# Mutating a nanobody against SarZ

The target is the HTH-type transcriptional regulator SarZ from Dysgonomonas: MTYNNQTILSSEFEKIVLKFGKIIIKNRKKILNQFDLSFTQFEILTAIFDSSNKGEDLIQIRLSDITLIDAMTVSTVLRCLQKKGLVKRERDEINTRILKITLSEQGELIYNQIICELEKVRINFHKGFDKILLLKLRLKLEQSLSKYYFI

The starting nanobody, numbered sequentially along its chain: QVQLQESGGGLVQAGGSLRLSCAASGTIFSIGFTGWYRQAPGKERELVAGIFPNGRTKYADSVKGRFTISRDNAKNTVYLQMNSLKPEDTAVYYCAVIRYPPGRPGEKETYWGQGTQVTVSS

All structures, and all gains or losses in binding, are computed rather than measured.

## Step 1: P102M

The binder's P102, in CDR3, rests against target Q34 and F35. Is the binder predicted to attach better after P102M?

No, about as before, so P102 stays. Methionine keeps those contacts and reaches target E117, apparently to little benefit.

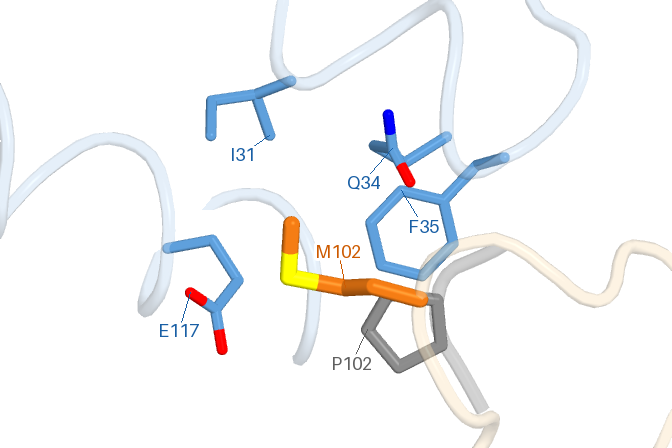
P102M beside target I31, Q34, F35 and E117, with the old side chain gray, the new one orange and target residues blue. These views use one predicted model apiece and draw its polar contacts as dashes; the discussion ignores those that don't recur across predictions.

## Step 2: P105R

P105, also in CDR3, lies against target F35. Does P105R improve the fit at the interface?

No, predicted binding worsens, and the mutation is dropped. The variant has no reliable pose, but a long, charged side chain may be a poor substitute for proline beside an aromatic ring.

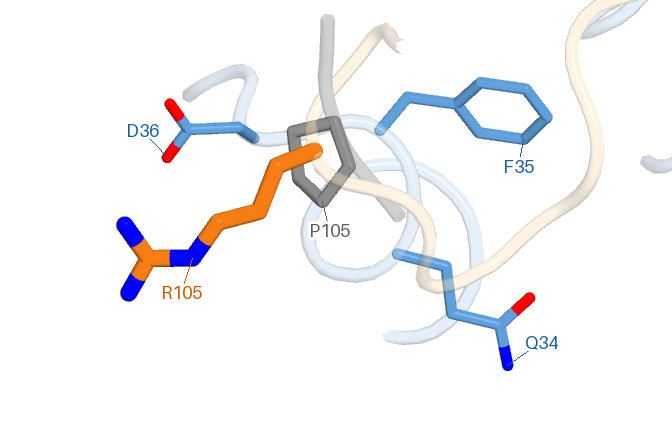
P105R beside target Q34, F35 and D36.

## Step 3: R99Y and K108R

In CDR3, R99 grazes target Q113, and K108 has no steady partner. Do R99Y and K108R do anything to binding?

Yes, they are predicted to strengthen it, and both enter the parent sequence, on which later steps build. Y99 settles against target Q113, while R108 brushes target L109. The flat ring may offer a better packing surface, though neither mutation is tested alone.

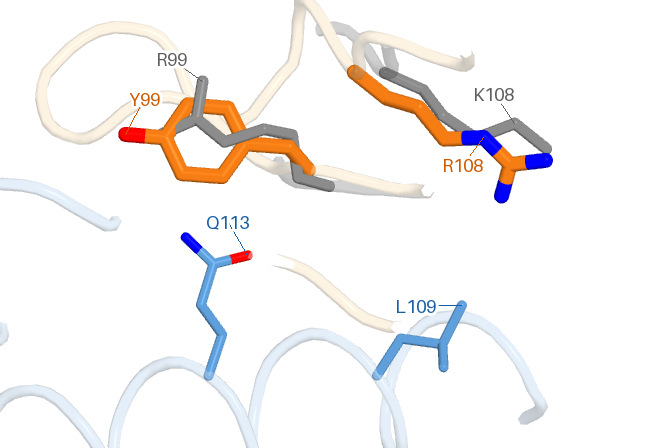
R99Y and K108R beside target L109 and Q113.

## Step 4: P105R and E107S

The binder's P105 leans on target F35, while nearby E107 makes no lasting contact. Is binding impaired by P105R with E107S?

Yes, modelled binding is impaired, and neither is kept. No dependable pose emerges, but P105R already hurts alone and could account for the loss.

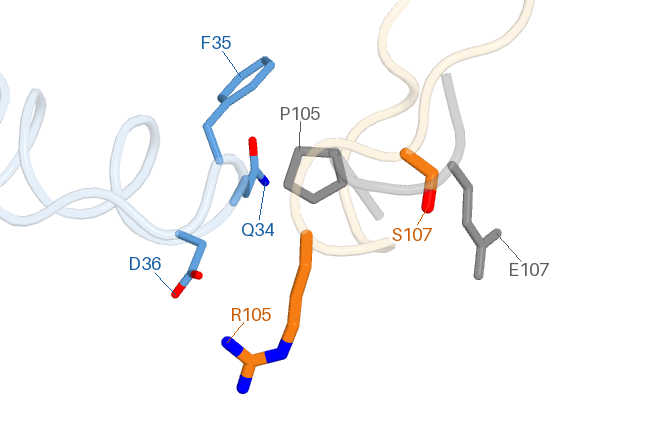
P105R and E107S, overlaid on the parent's pose, beside target Q34, F35 and D36.

## Step 5: F52N and R108F

F52, in CDR2, covers target E108, L109 and N112, while binder R108 just reaches L109. True or false: F52N with R108F would cost some binding.

True, much predicted binding is lost, and the parent sequence stands. The new contacts are uncertain. Small, polar asparagine probably cannot replace the ring's packing, though R108F may share the blame.

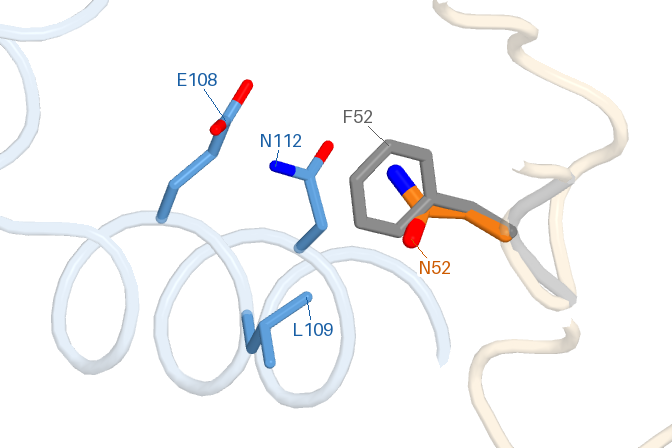
F52N, overlaid on the parent's pose, beside target E108, L109 and N112.

## Step 6: I31L and G103S

The binder's I31, in CDR1, skims target Q113, and G103, in CDR3, shares a backbone hydrogen bond with target Q34. Does the binder attach better after I31L and G103S?

No, it is predicted to attach far less well, so both are discarded. The variant cannot be placed reliably. Glycine may allow a backbone shape that serine resists, but I31L could also matter.

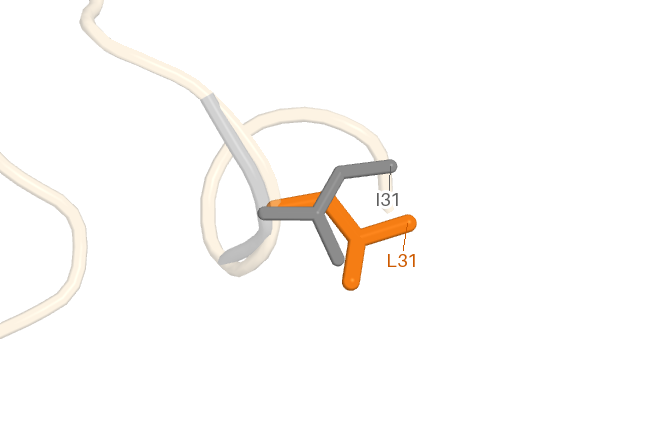
I31L, overlaid on the parent's pose, with no target residue close enough to draw.

## Step 7: F52P and R104Q

The binder's F52 sits against target E108, L109 and N112, and R104, in CDR3, grazes target Q34. Do F52P and R104Q improve complementarity?

No, computed binding worsens, and neither is retained. The pose is unresolved. Losing the aromatic ring is a plausible cause, as in step 5, although both steps include a second mutation.

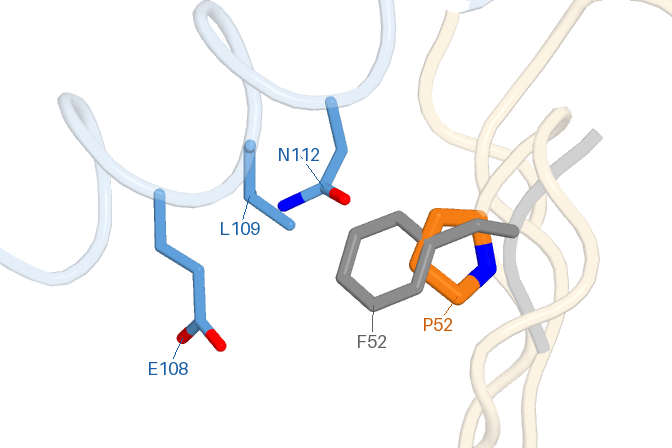
F52P, overlaid on the parent's pose, beside target E108, L109 and N112.

## Step 8: Y100F

Y100, in CDR3, nestles among target Q106, L109 and I110, with a backbone hydrogen bond to Q113. Does Y100F affect binding at all?

Yes, it strengthens predicted binding and joins the parent sequence. F100 keeps those interactions and also presses against target Q113. Only a hydroxyl is removed, which suggests that this largely nonpolar patch prefers a plain ring.

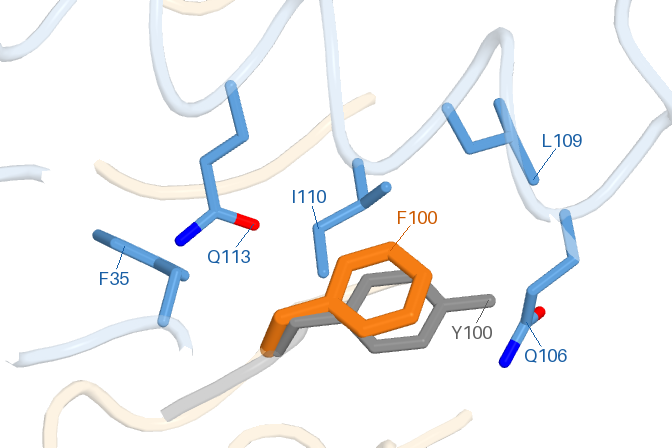
Y100F among target F35, Q106, L109, I110 and Q113.

## Step 9: R56N and P105G

R56, in CDR2, currently hydrogen-bonds to target N112, and binder P105 rests on target F35. Is binding impaired by R56N and P105G?

Not at all; predicted binding is enhanced, and both carry forward. N56 has no steady contact, and G105 only brushes target Q34, F35 and D36. However, binder F52 gains packing with target E108, and binder F100 with target F35. Flexible glycine may let CDR3 settle, though the two mutations cannot be separated.

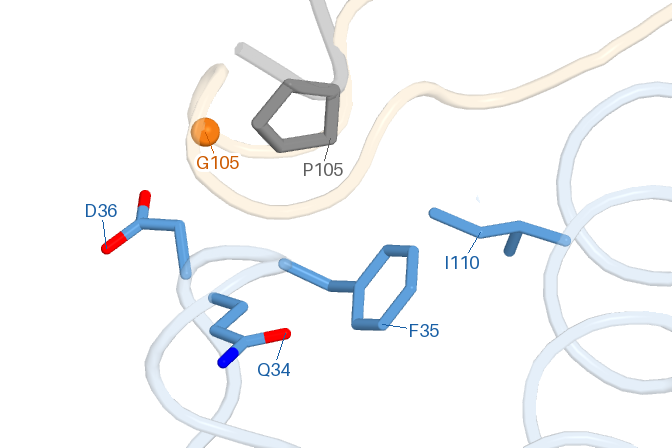
P105G beside target Q34, F35, D36 and I110.

## Step 10: Y99N and R108Y

The binder's Y99 lies against target Q113, and its R108 now hydrogen-bonds to target Q106. True or false: Y99N with R108Y would sacrifice binding.

True, the predicted loss is large, and both are rejected. Without a trustworthy pose, the explanation is tentative: ring packing and a hydrogen bond may disappear together.

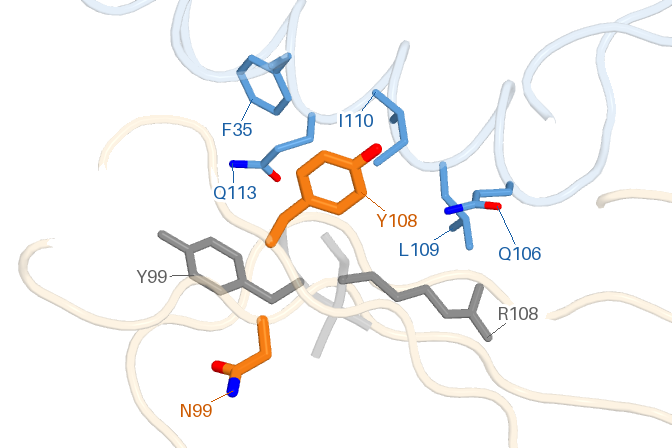
R108Y and Y99N beside target F35, Q106, L109, I110 and Q113.

## Step 11: G105R and R108E

The binder's G105 skims target Q34, F35 and D36, while its R108 bonds to target Q106. Does the binder hold on better after G105R and R108E?

No, its predicted hold is far weaker, so the parent sequence remains. R105 gains a backbone hydrogen bond with target Q34, plus packing and a salt bridge with D36, while the binder's E108 merely grazes target Q106. The lost R108 bond, the charge reversal or bulk at 105 may outweigh those gains.

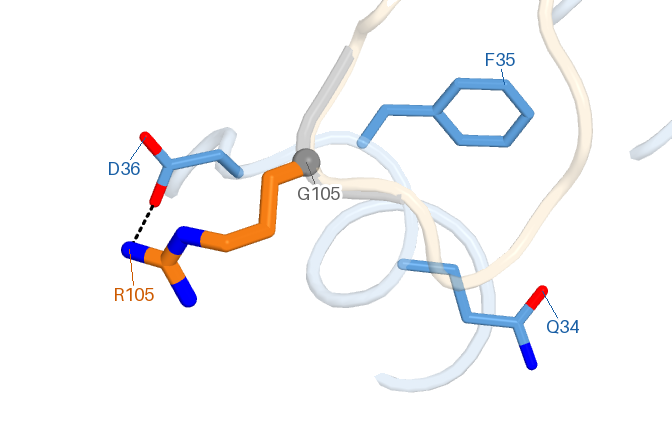
G105R beside target Q34, F35 and D36.

## Step 12: P53A and F100L

P53, in CDR2, meets target C116, and binder F100 fits among target F35, Q106, L109, I110 and Q113. Do P53A and F100L make the surfaces match better?

No, modelled binding worsens sharply, and neither is adopted. No reliable pose is found. Both replacements are smaller, so they may leave gaps despite being nonpolar.

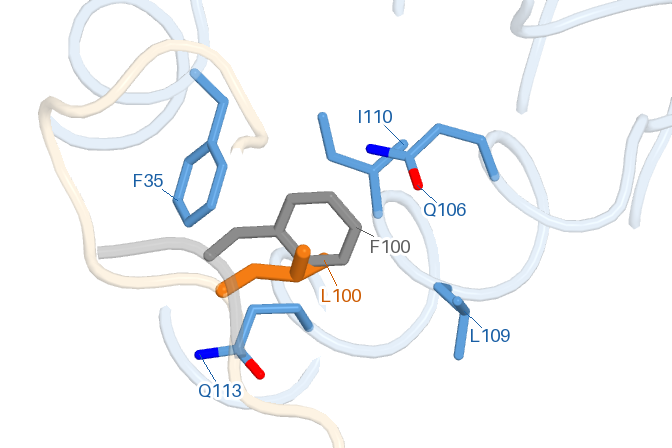
F100L among target F35, Q106, L109, I110 and Q113.

## Step 13: Y99T and F100L

The binder's Y99 contacts target Q113, and its F100 spans the patch between target F35 and Q113. Do Y99T and F100L change binding?

Yes, they greatly weaken it in the prediction, and both are set aside. The contacts are again uncertain. Two large losses involving F100L suggest that leucine cannot replace the ring, though it is never tested alone.

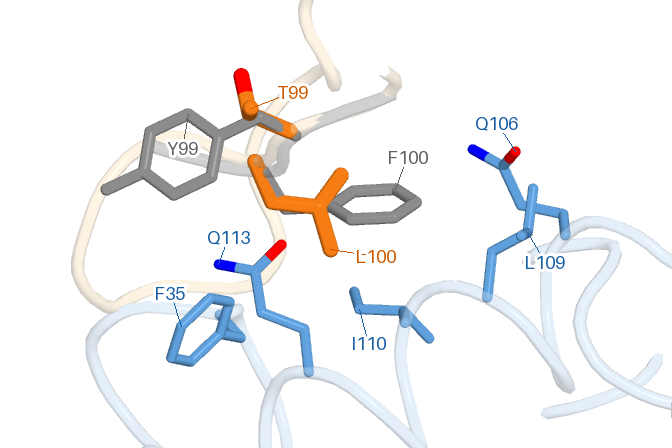
F100L and Y99T, overlaid on the parent's pose, beside target F35, Q106, L109, I110 and Q113.

## Step 14: N54M and G106D

N54, in CDR2, lightly touches target N112 and C116, while G106, in CDR3, grazes target Q34, F35, Q106 and I110. Does binding suffer from N54M and G106D?

Not at all; it is expected to improve, and both enter the parent sequence. M54 lies against target C116 and E119, D106 makes a backbone hydrogen bond to target Q106, and binder N56 gains a hydrogen bond to target N112. Methionine's longer nonpolar reach, the added bonds or both could be responsible.

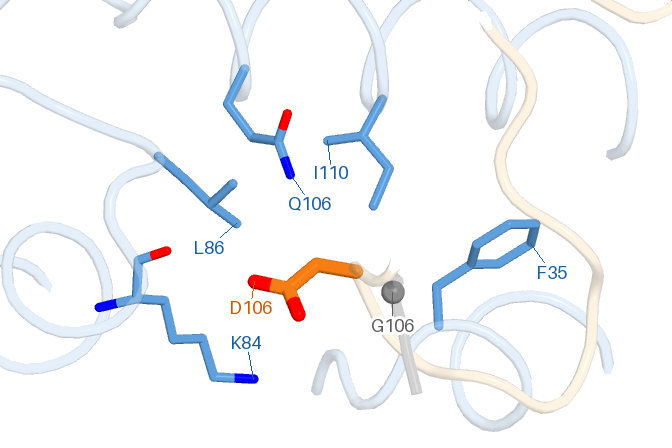
G106D beside target F35, K84, L86, Q106 and I110.

## Step 15: F100Q and D106E

The binder's F100 fills the patch around target L109 and I110, and its D106 bonds to target Q106. True or false: F100Q with D106E would cost binding.

True, computed binding falls steeply, and neither stays. Q100 hydrogen-bonds to target Q106 and keeps the backbone bond to Q113, but packs only against I110. E106 has no steady contact. Binder F33 also loses target L109, and binder G105 loses a backbone bond it had formed with target Q34. A polar contact seems a poor exchange for broad aromatic packing, though D106E may contribute.

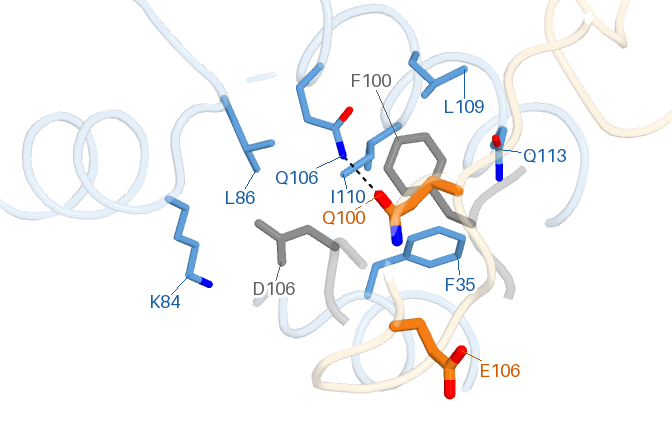
F100Q and D106E beside target F35, K84, L86, Q106, L109, I110 and Q113.

## Step 16: S30N

S30, in CDR1, only just reaches target C116. Does the binder attach better after S30N?

No, predicted binding is about the same, so S30 stays. Asparagine touches C116 just as faintly, suggesting a peripheral position.

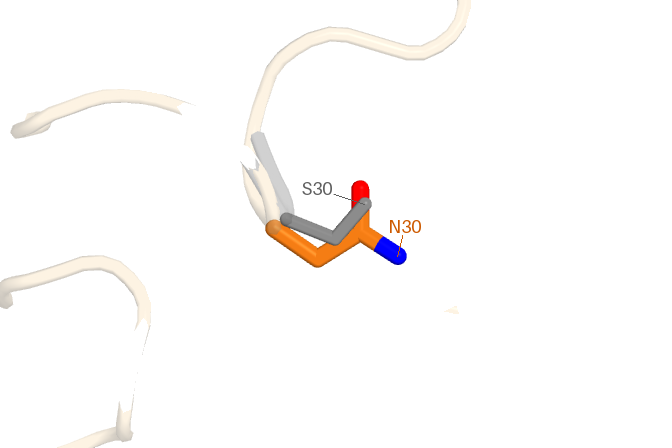
S30N, with no target residue close enough to draw.

## The resulting design

The best design comes from step 14 and carries N54M, R56N, R99Y, Y100F, P105G, G106D and K108R: QVQLQESGGGLVQAGGSLRLSCAASGTIFSIGFTGWYRQAPGKERELVAGIFPMGNTKYADSVKGRFTISRDNAKNTVYLQMNSLKPEDTAVYYCAVIYFPPGRGDERETYWGQGTQVTVSS

Its predicted binding is far better than the starting nanobody's, with moderate confidence in the modelled interface.

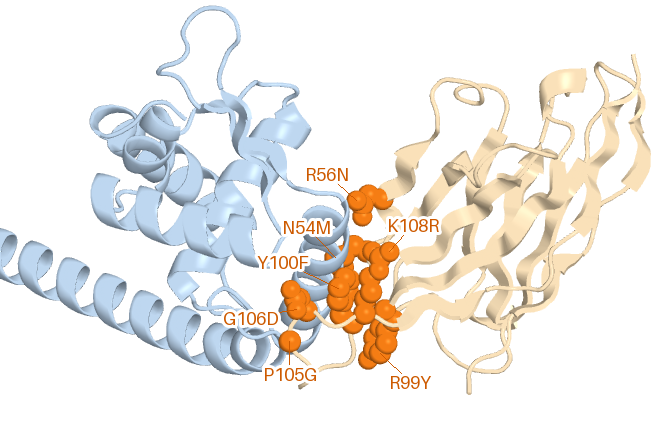
The whole final complex, with the target pale blue, the binder pale orange and side chains that differ from the start as orange spheres.

## What SarZ wants from a binder

The predictions favor phenylalanine at binder position 100, set among target F35, Q106, L109, I110 and Q113. This is the only gain traced to a single mutation. Around it, they favor aromatic Y99 against target Q113, nonpolar F33 and I98 against target L109, and hydrogen bonds to target Q106 from R108 and, through a backbone bond, D106. Glycines at binder positions 103 and 105 suit backbone pairing with target Q34.

In CDR2, the favored arrangement puts aromatic F52 against target E108 and N112, and nonpolar P53 and M54 against target C116. Polar N56 bonds to target N112, and positive K58 pairs with target E108.

The predictions argue against arginine at binder position 105. On the evidence of paired mutations, they also discourage replacing G103 or R108, or giving up the aromatic rings at 52, 99 and 100.